Side-chain replacements in a minibinder against an Actinomycetes CSD domain-containing protein

The target was a CSD domain-containing protein from Actinomycetes, with the sequence: MRNVEGTCVWWSDEDGWGALRSDDVESEVFAHFANLSMDGYHTLQPGNRVRFDVEPYPSGQDGFFFRAHDVTPI

The starting minibinder had the sequence: MSFEEEILEIIKEFVKELGKAKTEKDKKLVLQKELLKLAKLVDEMDPEEAKKIHDKYAKDVIESAKNPEEKKWVKRFFRMFKRLVDIALANQ

In silico complex, binder last:
Amino acid sequence: MRNVEGTCVWWSDEDGWGALRSDDVESEVFAHFANLSMDGYHTLQPGNRVRFDVEPYPSGQDGFFFRAHDVTPI
Amino acid sequence: MSFEEEILEIIKEFVKELGKAKTEKDKKLVLQKELLKLAKLVDEMDPEEAKKIHDKYAKDVIESAKNPEEKKWVKRFFRMFKRLVDIALANQ
Repeated sequence: MRNVEGTCVWWSDEDGWGALRSDDVESEVFAHFANLSMDGYHTLQPGNRVRFDVEPYPSGQDGFFFRAHDVTPI
Repeated sequence: MSFEEEILEIIKEFVKELGKAKTEKDKKLVLQKELLKLAKLVDEMDPEEAKKIHDKYAKDVIESAKNPEEKKWVKRFFRMFKRLVDIALANQ
């Protein structure tokens, strides 16, 4: 699933990851700082609007069934 | 150069640049810069090999930290390195 729009639900800068949500995805989406596409320091804050690609997260690690790639602030 | 040698170079560079950084903001930048390099390597290699390398070096590098501040950042580096490895293992 490509170019989904959503928002950051929460982010841990200490751990470098958080959760996104989108009306196009049935559950929250795992996002890691390495998958953020931005200049400078890679981080998000709750409420930040983002565009991202969504893929399945087969292991269900940390309770997520989806993970994000190419997460871009909008 | 082997993946192990490349990872060791990243670890050495991290410790060196961490020692030069004067503010918490600069230390966060150094940490993330080096972890982004590491993320690319972990994506290119066998996740089990990456796990073995993490486990081989983490304790010794943490225990070799020169002071409590350096130790804090080195611990954070290896915790985040472990997370990269765990993500790669989950994608197998």

All structures and binding effects described here were computed rather than measured, so they remain predictions, however plausible.

The first mutant, L36I, was a poorer predicted binder than the starting design, which remained the current lead. In the binder's second helix, L36 lay against target residues F33, A34 and H42. Isoleucine kept F33 and H42 but lost A34, suggesting that side-chain shape mattered here as well as hydrophobicity.

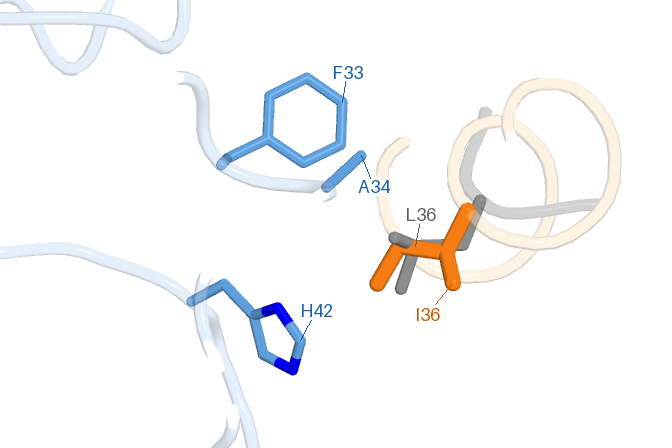
L36I beside target F33, A34 and H42, with the old side chain in gray, the new one in orange and target residues in blue. Throughout, dashed lines are the polar contacts of just the one model drawn; the text counts only contacts that most of the models share.

R79N, in the fourth helix, also gave a poorer predicted binder. Arginine had formed salt bridges with target E14 and D15, whereas the short, neutral asparagine made no lasting contact. Binder R76 also switched its salt bridge from target E14 to D13. The likely cost was the loss of a positive charge beside this acidic loop.

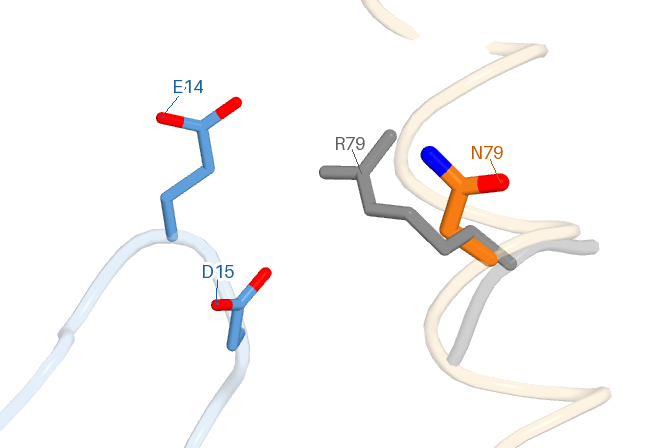
R79N with target E14 and D15.

With Q32L, in the second helix, the design became a far poorer predicted binder. Glutamine had rested against target F33, Y41 and H42 and hydrogen-bonded to the H42 backbone. The mutant could not be placed reliably on the target, perhaps because a leucine side chain cannot supply that bond.

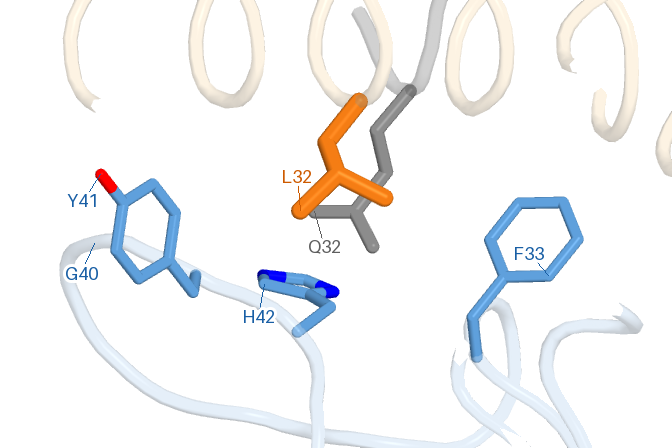
Q32L with target F33, G40, Y41 and H42.

K28L, one turn earlier, was likewise a much poorer predicted binder. Lysine had both touched target Y41 and paired with target D13. Leucine preserved only the Y41 contact, which pointed to the salt bridge as the important loss.

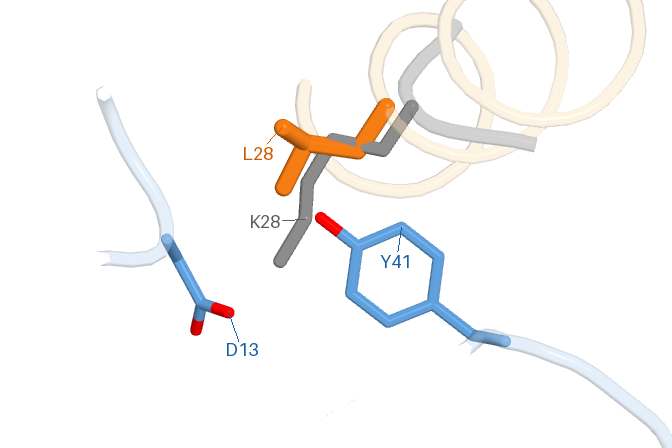
K28L with target D13 and Y41.

The fourth-helix replacement M80Y produced a far poorer predicted binder. Methionine had packed against target F33, but with tyrosine no dependable arrangement of the complex emerged. A bulky, rigid ring may not have fitted where the flexible chain did.

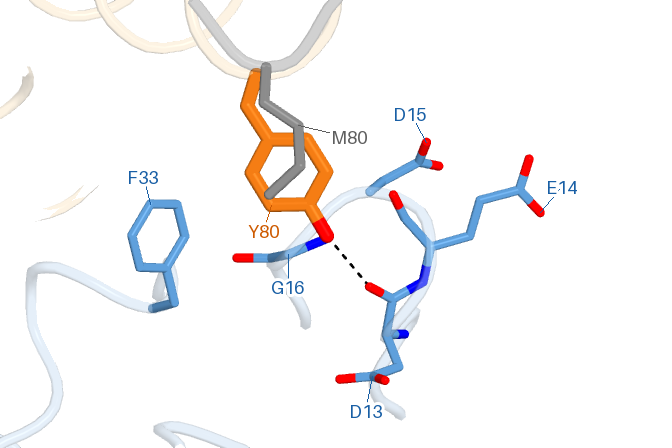
M80Y with target D13, E14, D15, G16 and F33.

The triple mutant Q32R+L36K+R76K was a far poorer predicted binder, and its position on the target was uncertain. It put positive charges in place of two residues that had contacted target F33 and H42. It also removed the arginine that had hydrogen-bonded to the backbone of target D13 and E14 and paired with the E14 side chain. Any of these changes could have contributed.

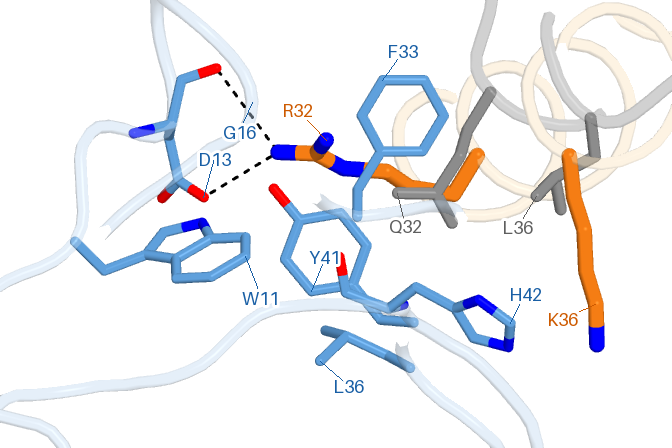
Q32R and L36K with the target's W11, D13, G16, F33, L36, Y41 and H42.

R79L made a poorer predicted binder than the current lead, still the starting design. Leucine found no stable partner in place of the salt bridges to target E14 and D15, and binder R76 lost its bridge to E14. Since polar and hydrophobic neutral residues had now fared alike, position 79 appeared to need its charge.

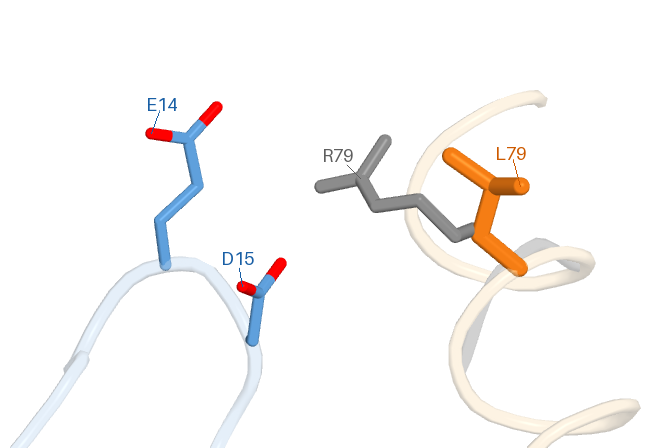
R79L with target E14 and D15.

L29N+D86N+A90S was a better predicted binder and became the current lead. In the second helix, N29 only grazed target Y41, against which leucine had packed. In the fourth, N86 kept the aspartate's marginal contact with target Q61, while S90 added target P58 to alanine's light contacts with Y57 and S59. These small shifts did not explain the gain. Removing a negative charge may have suited the acidic target, but no replacement could be credited individually.

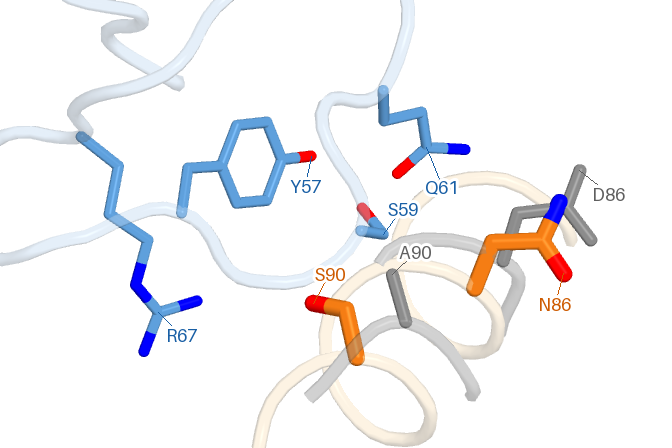
D86N and A90S with target Y57, S59, Q61 and R67.

Adding R83M, in the fourth helix, gave a better predicted binder again, and the replacement was kept. Arginine had lain against target W17 and F30 and formed a salt bridge with D62. Methionine packed against target W17, H32 and F33 instead. Nearby, binder M80 gained target D15, binder L84 gained target F33, and binder R76 paired with target D13, although binder Q32 lost its F33 contact. A flexible, nonpolar chain apparently suited this aromatic patch well enough to outweigh the lost salt bridge.

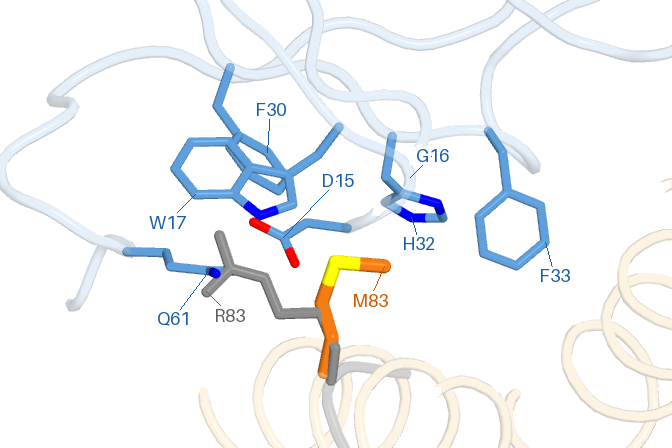
R83M with target D15, G16, W17, F30, H32, F33 and Q61.

Q32V+L36F+R79M was a far poorer predicted binder than the current lead and yielded no trustworthy model of the complex. It removed the side chain that hydrogen-bonded to target H42, enlarged the residue facing target F33 and A34, and took away the charge facing target E14 and D15. Each was a plausible liability, but their effects could not be separated.

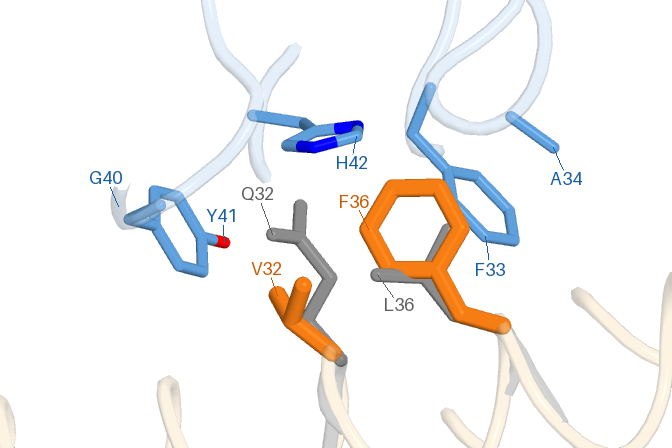
Q32V and L36F, overlaid on the earlier design's pose, with target F33, A34, G40, Y41 and H42.

L84I, in the fourth helix, was neither a better nor a poorer predicted binder, and leucine was retained. Leucine had packed against target F33, whereas isoleucine merely brushed target H32. Binder M83 lost its contact with that histidine and binder R76 its bridge to target D13, while binder Q32 regained target F33. The interface seemed able to absorb this rearrangement.

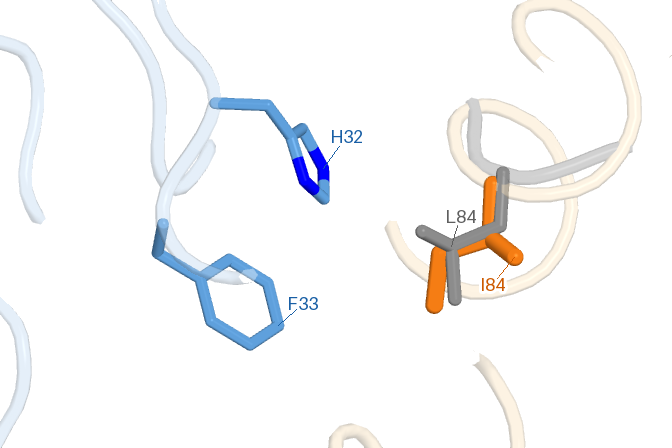
L84I with target H32 and F33.

N29I gave a comparable predicted binder and was not carried forward. Both side chains made only glancing contact with target Y41, which may explain why polarity mattered little at this position.

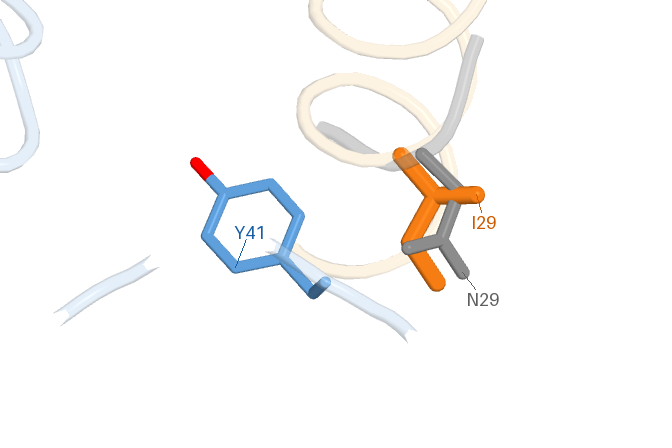
N29I with target Y41.

I87V, in the fourth helix, yielded a better predicted binder, which became the current lead. Valine, one carbon smaller, kept isoleucine's contacts with target F30 and H32. Binder S90 now settled against target Y57, while binder M83 lost target W17. The smaller side chain may have let the end of the helix sit closer to the target.

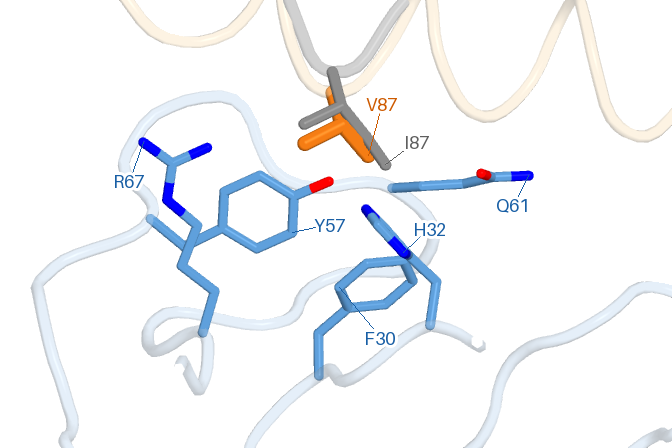
I87V with target F30, H32, Y57, Q61 and R67.

H54F+M83R+S90A was a much poorer predicted binder. Position 54, in the third helix, had no consistent target contact before or after, and A90 kept target Y57 while adding S59. M83 had been lying against target F30, H32 and F33. Arginine instead contacted target W17 and H32, hydrogen-bonded to Q61 and paired with D62. Meanwhile binder L84 lost target F33, and binder V87 lost target H32. The result fitted the earlier preference for methionine at position 83, though the other two replacements may have shared in the decline.

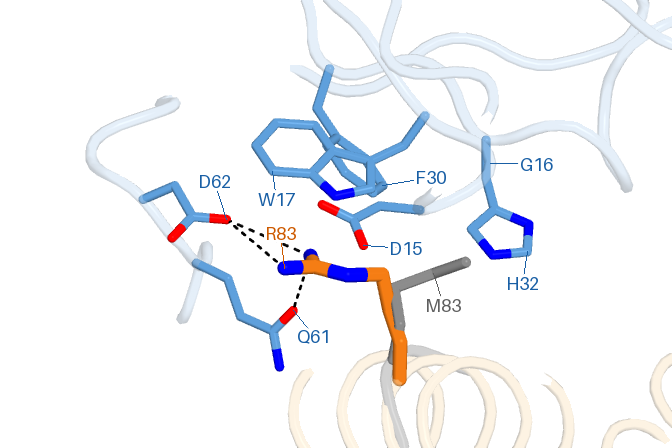
M83R with target D15, G16, W17, F30, H32, Q61 and D62.

As a predicted binder, R79K was about equal to the current lead, which kept its arginine. Lysine held the salt bridge to target D15, but both it and binder R76 lacked the former bridges to target E14. Taken with R79N and R79L, this suggested that a positive charge reaching D15 mattered more than pairing with E14.

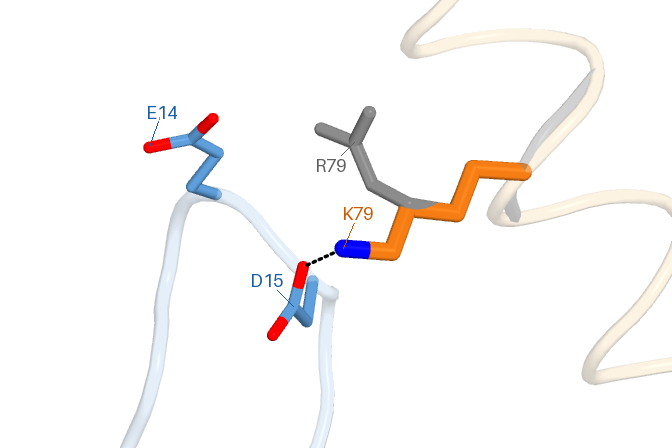
R79K with target E14 and D15.

Q32N+M80E+S90A gave a far poorer predicted binder, with no well-defined placement on the target. Asparagine may have been too short to reach the backbone of target H42. Glutamate put a negative charge where methionine had touched target D15 and F33, and alanine replaced the serine lying against target Y57. Repulsion from the acidic loop was a reasonable explanation, but it was not tested alone.

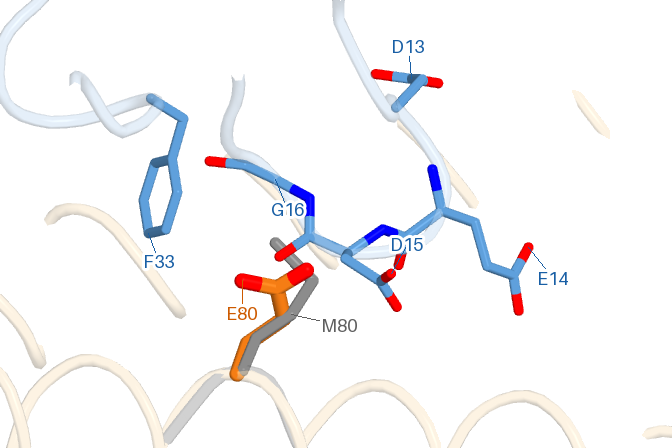
M80E, overlaid on the earlier design's pose, with target D13, E14, D15, G16 and F33.

The best design overall carried L29N+R83M+D86N+I87V+A90S. It was a far better predicted binder than the starting design, and its interface was modelled with confidence. Its sequence was: MSFEEEILEIIKEFVKELGKAKTEKDKKNVLQKELLKLAKLVDEMDPEEAKKIHDKYAKDVIESAKNPEEKKWVKRFFRMFKMLVNVALSNQ

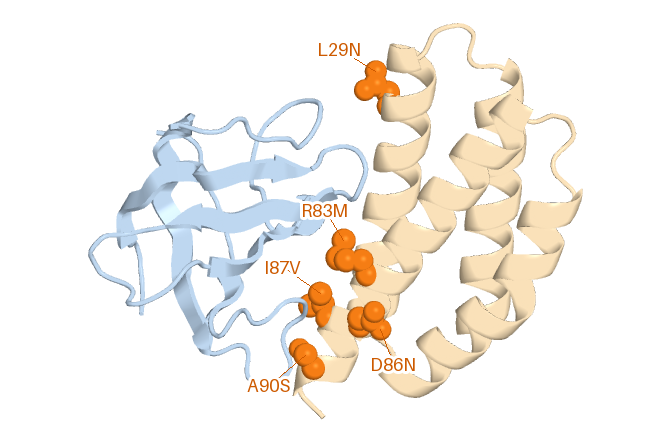
The final complex, with the target in pale blue, the binder in pale orange and side chains that differ from the start as orange spheres.

The predictions favored a binder that covered the target's F30, H32 and F33 with nonpolar, nonaromatic side chains: L35 and L36 from the second helix, and M80, M83, L84 and V87 from the fourth. Leucine was preferred to isoleucine at position 36, methionine to arginine at 83, and valine to isoleucine at 87. Around this core, they favored positive charges at binder positions 28, 76 and 79, facing the target's D13, E14 and D15, with either arginine or lysine serving at 79. They also favored glutamine at binder position 32, bonded to the backbone of target H42. At the edge, binder S90 and N91 met target Y57 and R67 respectively, while position 29 accepted a polar or a nonpolar residue. The changes to avoid, by these predictions, were neutralizing binder K28 or R79, replacing Q32, and putting a bulky ring, or possibly an acid, at position 80.